# Tuning a minibinder against UMP-CMP kinase

The surface our binder covered on UMP-CMP kinase was a stretch of helices and loops, where arginines and lysines lay among hydrophobic patches and exposed backbone. The binder itself was a helical protein of 94 residues. All the structures and binding effects here were predicted by computer, and none was measured.

The target sequence: MGCCCSAPPKAEETITEPKGPEVAADAQIVFVLGGPGSGKGTQCEMIIEEFGFAHYSAGDLLRAEVASGSEMGKGLEATMKEGKLVSSSVTISLLKKAIASACESGKRKFLVDGFPRALDQAEEFESEVLPCKLVLFFSCPMKVLQKRLLKRAKTSGRADDNMETIKKRFDTFLNASMPVVDHYEKQGKVAKISAEPSPEKIFKEVKKVLEAKGFTA

The starting binder: GLEAYVEEMKNMTPEQVVDRFVYFYENGLLTAEEMLELYEKVMKHFSMKQRKEFYEELMLTSEGHNVLMFLVKNFPQMALQFDYFMESPDEDDD

Predicted starting complex, target first:
Amino acid sequence: MGCCCSAPPKAEETITEPKGPEVAADAQIVFVLGGPGSGKGTQCEMIIEEFGFAHYSAGDLLRAEVASGSEMGKGLEATMKEGKLVSSSVTISLLKKAIASACESGKRKFLVDGFPRALDQAEEFESEVLPCKLVLFFSCPMKVLQKRLLKRAKTSGRADDNMETIKKRFDTFLNASMPVVDHYEKQGKVAKISAEPSPEKIFKEVKKVLEAKGFTA
Amino acid sequence: GLEAYVEEMKNMTPEQVVDRFVYFYENGLLTAEEMLELYEKVMKHFSMKQRKEFYEELMLTSEGHNVLMFLVKNFPQMALQFDYFMESPDEDDD
């Protein structure tokens, strides 16, 4: 007597089919990290040409979305106009969208460039998209930024140091702002690559690293 | 509080704004959260070029660099913002 009378309502319903592309489970994510002007862009171009990766720069995706005039782009422009920091969740959603769209066209190998820069960002990306397979970490030089800062130092008269000190500030800033590299290094996922040699010599090392991780040209 | 600082700073150059952040930081006058709020409210009045110049000015001296390091350590998304503005292609690349 009295069975089922107090049971809570069942709320399980069939979820509507996704309307857009999804990230393929077999997609392979490579994070490309290094400061602005480290030469990582040149290396990304060589990786694309040799290995057929899709490449997404976090900064470029943000700029493209603003330029598109989409509702999200207008929101991003308003956020930046109001002086506010752009949420990493927005950056991750743009990366996810780009990767999912590329997966629909058959791409499976992805360079995610300039992201993440913090551990919580890495964790959110991996939860929302996929775990990374490899981190390529490019160190010095930041030639373009160094030239800009030297030019400003000459015109402002306030710089208290030389190019060597400016380079050290970039190195200190990069190392302090990328605790995520330590996280992935503990997992054996980091390749630290010096950007001091010529681009061709750097790419020989990059190619070895990618091949060791099972990527084929 | 911070609105009075914003009113003073909204018409300053990036260099002058950096000098104010250095002053606040060195004298312990604002918490990290208050410095971020001040940053956001002042940057509202800056063009994208002026915001890029703000980051460049922070890198020019030890004092400015200390402010940048403090903000990034407390607010890691500022490193993404730094990269965004410093990678912007709006100027000469030489």

Each mutant was made from, and compared with, the best design up to that point, which I'll call the current lead. Mutations always refer to the binder.

## E40H, V72N and M78A

We began with E40H, V72N and M78A, a mutant predicted to bind worse. In the starting binder, Glu40 on helix 3 had rested against the target's Gly83 and Lys84, Val72 on helix 5 against its Phe173 and Ser177, and Met78 on helix 6 against its Leu85. The mutant could not be placed reliably, so lost hydrophobic packing was only a plausible cause.

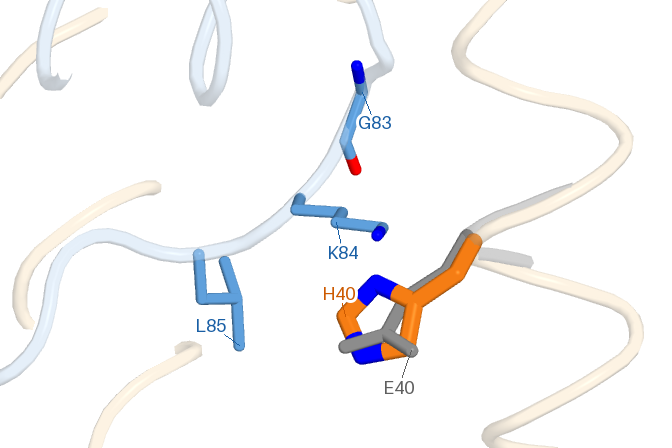
E40H beside the target's Gly83, Lys84 and Leu85, with the old side chain gray, the new one orange and target residues blue. Here and below, any dashes link polar atoms that lie close in one sampled model; the description keeps to bonds found in a majority of the models.

## L60E

L60E was predicted to leave binding about the same, and was not kept. On helix 4, Leu60 had packed against the target's Leu149, Arg152 and Ala153, whereas glutamate only grazed its Asp160 and Thr165. The binder shifted, losing salt bridges to the target's Arg158 but gaining contacts with its Thr91, Thr172 and Asn175, which perhaps compensated.

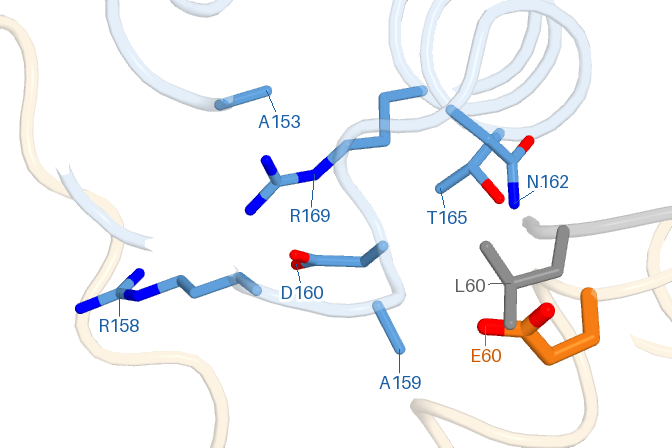
L60E near the target's Ala153, Asp160, Thr165 and Arg169.

## R51E, H65F and S88A

For R51E, H65F and S88A, the predicted effect was positive, and this mutant became the current lead. On helix 5, His65 had touched the target's Arg169, and phenylalanine reached its Thr172 and Phe173 as well. On helix 4, Glu51 gave up arginine's hydrogen bonds to the backbone of the target's Met80 and Lys81, while loop position 88 stayed marginal. The broader packing of Phe65 seemed the likeliest benefit, though it was not tested alone.

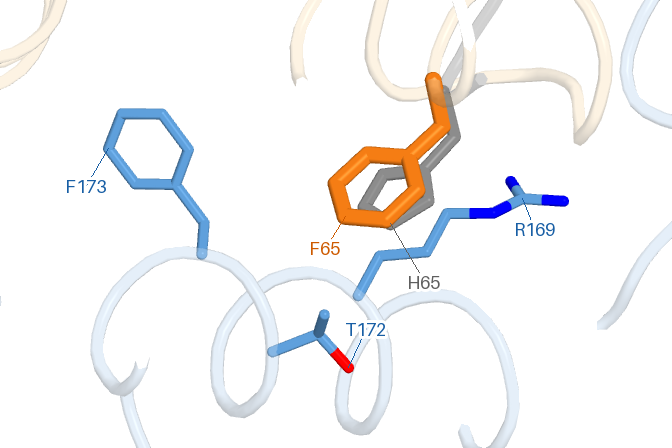
H65F with the target's Arg169, Thr172 and Phe173.

## E15D, E40K, E57F and F65I

Together, E15D, E40K, E57F and F65I were predicted to impair binding. The binder's Glu15, on helix 2, and Glu57, on helix 4, had both engaged the target's Arg152 and Arg158. No dependable complex emerged, but shortening one acid and removing the other may have spoiled those pairings. The mutant also lost the Phe65 ring and put a lysine where Glu40 had met the target's Lys84.

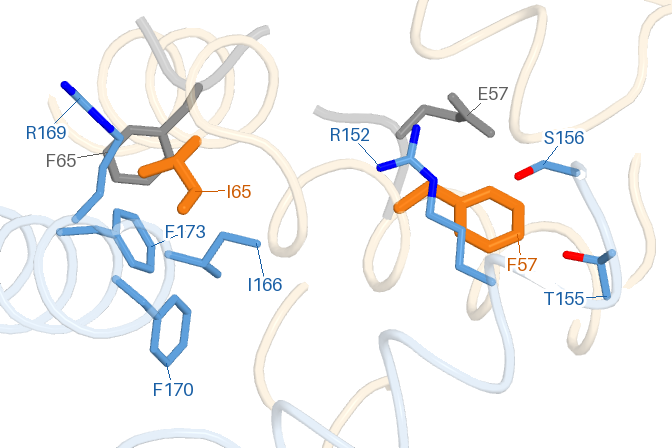
F65I and E57F among the target's Arg152, Arg169 and Phe173.

## F65V, L68V, L80F and A88L

The mutant carrying F65V, L68V, L80F and A88L was predicted to bind more weakly. The binder's Phe65 and Leu68 had shared the target's Phe173, and Leu80 on helix 6 had lain against the target's Phe115 and Arg117. Valines may have been too short, or phenylalanine too bulky, but the mutant's position was too uncertain to tell.

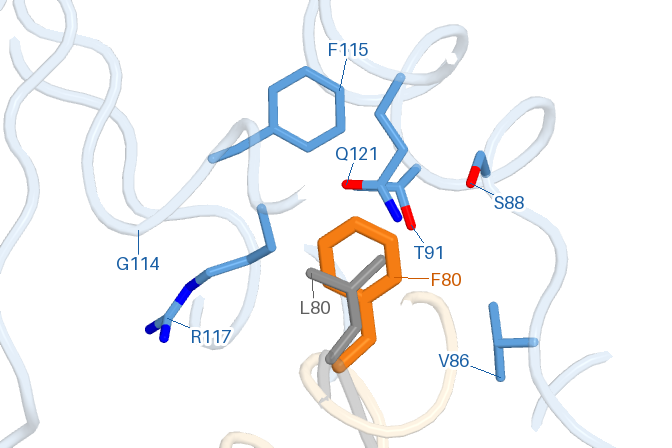
L80F near the target's Thr91, Phe115 and Arg117.

## L60I

L60I was predicted to be harmless but no help, so the current lead stood. Isoleucine preserved leucine's packing and its backbone hydrogen bond to the target's Arg169, adding a contact with the target's Arg158. Such similar side chains apparently did much the same job.

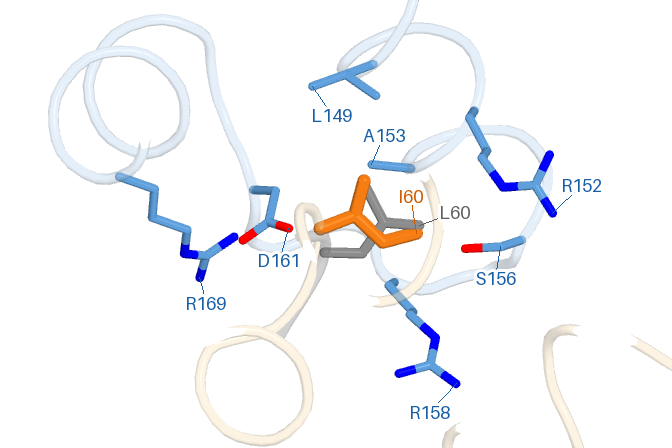
L60I among the target's Leu149, Arg152, Ala153 and Arg158.

## F24L, M59E, L60E and D92F

With F24L, M59E, L60E and D92F, the design was predicted to bind better, and all four were carried forward. Helix 4 traded hydrophobic packing for polar contacts: Glu59 formed a salt bridge with the target's Arg148, and the backbone of Glu60 hydrogen-bonded to the target's Arg152. The binder's Lys52 also no longer sat near the like charge of that Arg148. Positions 24 and 92 had no steady target contact before or after. Better charge matching may have helped, but L60E alone had been neutral in the starting design, and no single mutation could be credited.

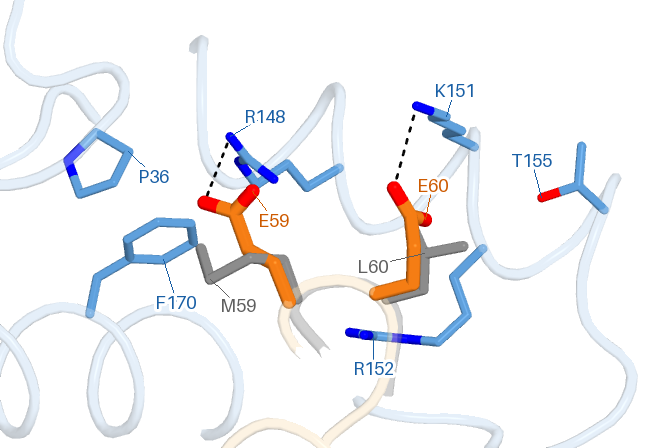
L60E and M59E near the target's Arg148 and Arg152, with the old binder laid onto the new pose.

## L36V, E51M, Y84Q and E87Y

L36V, E51M, Y84Q and E87Y had a strongly negative predicted effect. On helix 6, Tyr84 had nestled among the target's Leu62, Arg63 and Met80, and Glu87 had hydrogen-bonded to its Ser57. On helix 3, Leu36 had touched the target's Leu85. Losing the Tyr84 ring was one reasonable suspect, though there was no trustworthy structure to check.

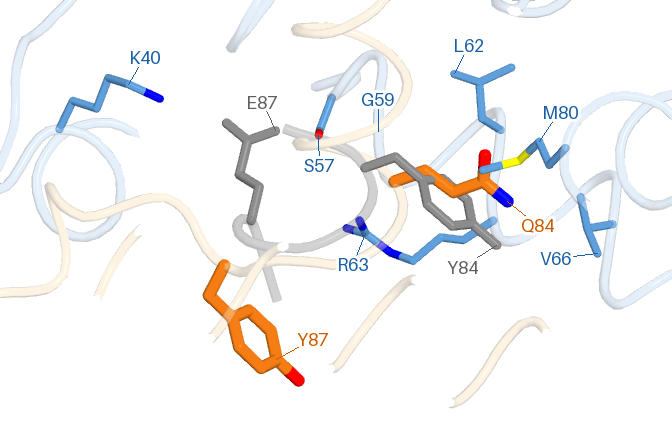
Y84Q and E87Y with the target's Ser57, Leu62, Arg63 and Met80.

## T61H, L80K, Y84D and E87D

Next came T61H, L80K, Y84D and E87D, predicted to bind far worse. The binder's Thr61, in a loop, had contacted the target's Arg158, and Leu80 had by then settled against the target's Thr91. The mutant found no convincing placement. Charges at 80 and 84 were probably costly, since burying a charge means stripping away its water.

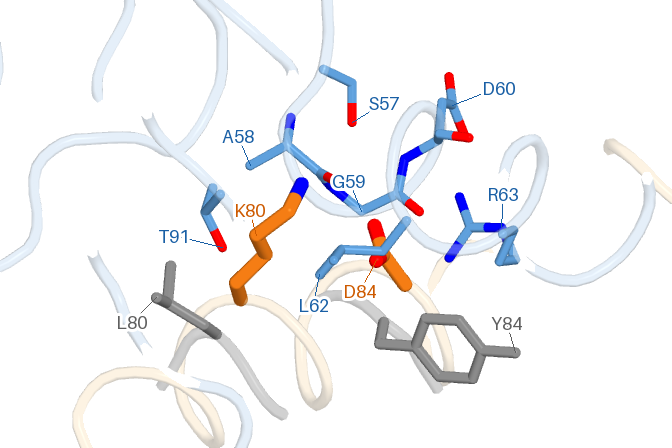
Y84D and L80K near the target's Leu62, Arg63 and Thr91, with the mutant laid onto the earlier design's pose.

## L36D, E87Q and F92Y

The combination of L36D, E87Q and F92Y was predicted to be harmful. In a shifted pose, Asp36 hardly reached the target's Leu85, a poor partner for an acid, and Gln87 lost the hydrogen bond to the target's Ser57. Tyr92, in the binder's tail, picked up the target's Gly37, apparently too little to make up the difference.

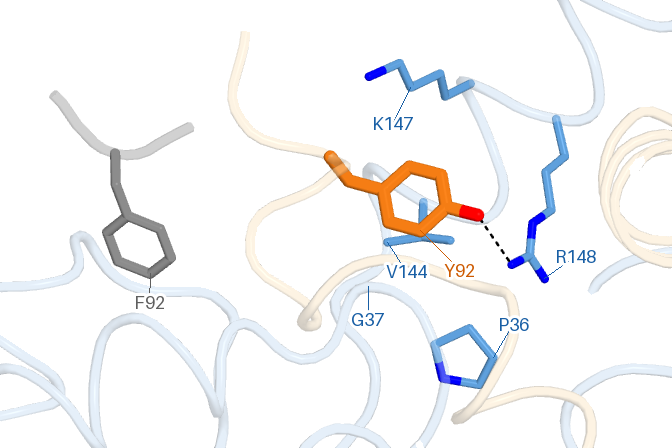
F92Y near the target's Pro36 and Gly37, with the old binder laid onto the new pose.

## F65E

On its own, F65E was predicted to impair binding. Glutamate made salt bridges with the target's Arg152 and Arg169, but lost the ring's contact with its Phe173. That suggested hydrophobic packing was worth more at this spot than additional charge pairs.

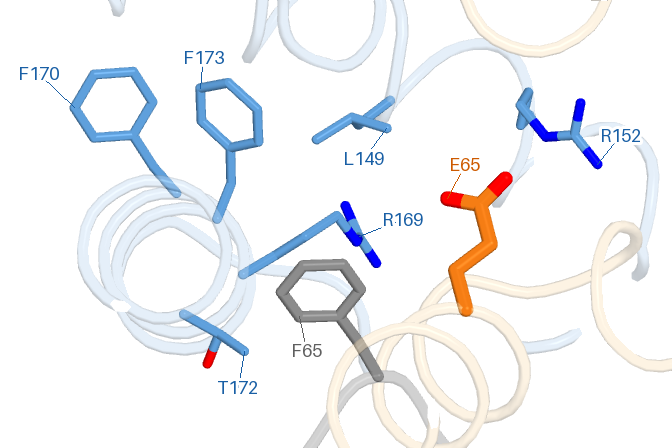
F65E among the target's Arg152, Arg169 and Phe173.

## K44E

The predicted effect of K44E was roughly neutral, and it was not retained. Either side chain on helix 3 lay against the target's Glu82, while the binder's Thr61 lost contact with the target's Arg158. You might have expected a penalty for putting two acids together, and the contacts did not explain its absence.

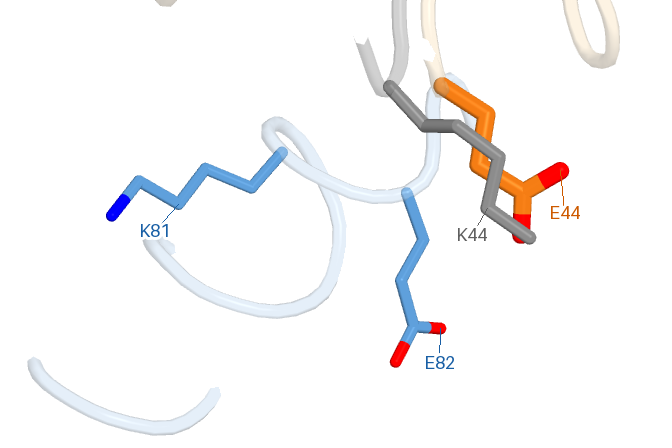
K44E beside the target's Lys81 and Glu82.

## E40L, M78F and Y84W

E40L, M78F and Y84W gave a mutant predicted to bind much more weakly. Glu40 and Met78 had lined the target's loop from Gly83 to Leu85, with Tyr84 against the target's nearby Met80. The larger side chains at 78 and 84 may have crowded this region, although the modelled complex was too doubtful to show it.

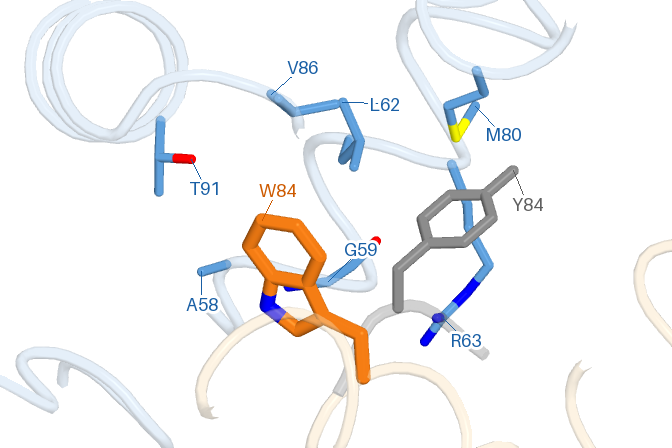
Y84W among the target's Leu62, Arg63 and Met80.

## E51Q

With E51Q alone, the design was predicted to bind far more tightly, and it became the current lead. Glu51 had merely brushed the target's Met80 and Gly83, whereas glutamine hydrogen-bonded to that methionine's backbone. An amide can donate a hydrogen bond to a carbonyl, as the original arginine could and a charged glutamate cannot, which probably explained the gain. Elsewhere, the binder's Glu40 gained a salt bridge to the target's Lys84, Pro76 a backbone hydrogen bond to the target's Gln121, and Leu80 a contact with the target's Ser88.

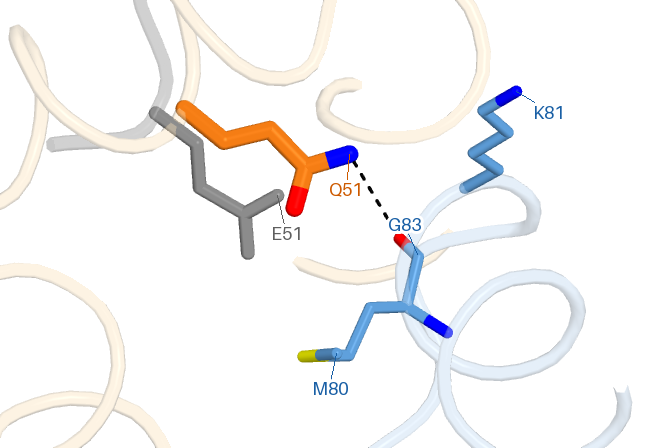
E51Q beside the target's Met80, Lys81 and Gly83.

## M43K, S62H, Q81F and Y84Q

M43K, S62H, Q81F and Y84Q were predicted to be very harmful as a group. The binder's Met43 and Ser62 had been peripheral, but Gln81 on helix 6 had hydrogen-bonded to the backbone of the target's Lys84 and Val86. A phenylalanine side chain could not do that, and the Tyr84 ring was gone too. With no reliable arrangement to inspect, either loss could have been responsible.

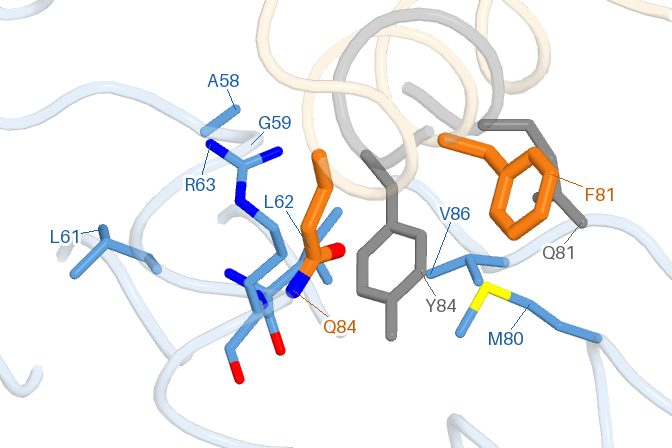
Y84Q and Q81F near the target's Leu62, Arg63, Met80 and Val86, with the mutant laid onto the earlier design's pose.

## What this target wanted from a binder

The best design overall was the E51Q mutant, predicted to bind far better than the start, with a confidently modelled interface. Relative to the starting binder, it carried F24L, R51Q, M59E, L60E, H65F, S88A and D92F.

Its sequence: GLEAYVEEMKNMTPEQVVDRFVYLYENGLLTAEEMLELYEKVMKHFSMKQQKEFYEELEETSEGFNVLMFLVKNFPQMALQFDYFMEAPDEFDD

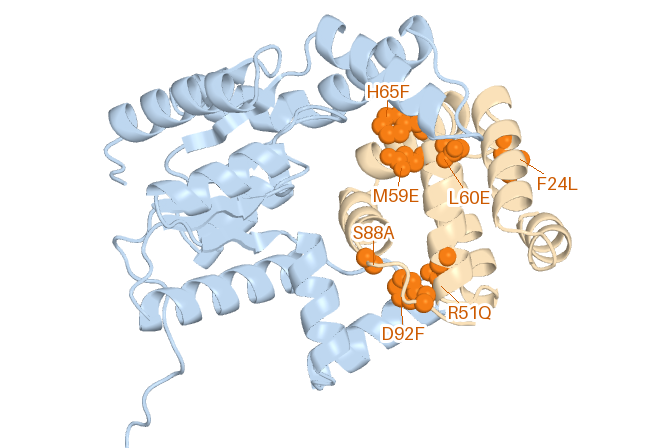
The whole final complex, with the target pale blue, the binder pale orange and side chains that differ from the start as orange spheres.

The predictions favored a neutral hydrogen-bond donor at binder position 51, facing the backbone of the target's Met80, and a hydrophobic ring at 65, against the target's Arg169 and Thr172. Single mutations supported both choices.

Helix 6 carried much of the interface. There the predictions favored leucine at 80, glutamine at 81 to bond with the target's loop backbone, and tyrosine at 84 against the target's Leu62, Arg63, Val66 and Met80. They also favored hydrophobic residues at 36 and 78 around the target's Leu85, and acids at 15, 40, 57 and 59 near its basic residues. These preferences were less certain, because they came from combined mutations. Positions 44 and 60 tolerated the substitutions tried.

The changes to avoid, by these predictions, were an acid at 51 or 65 and, more tentatively, charges at 36 or 80 or the loss of Tyr84. That tyrosine was never changed alone, but every mutant lacking it was predicted to bind far worse.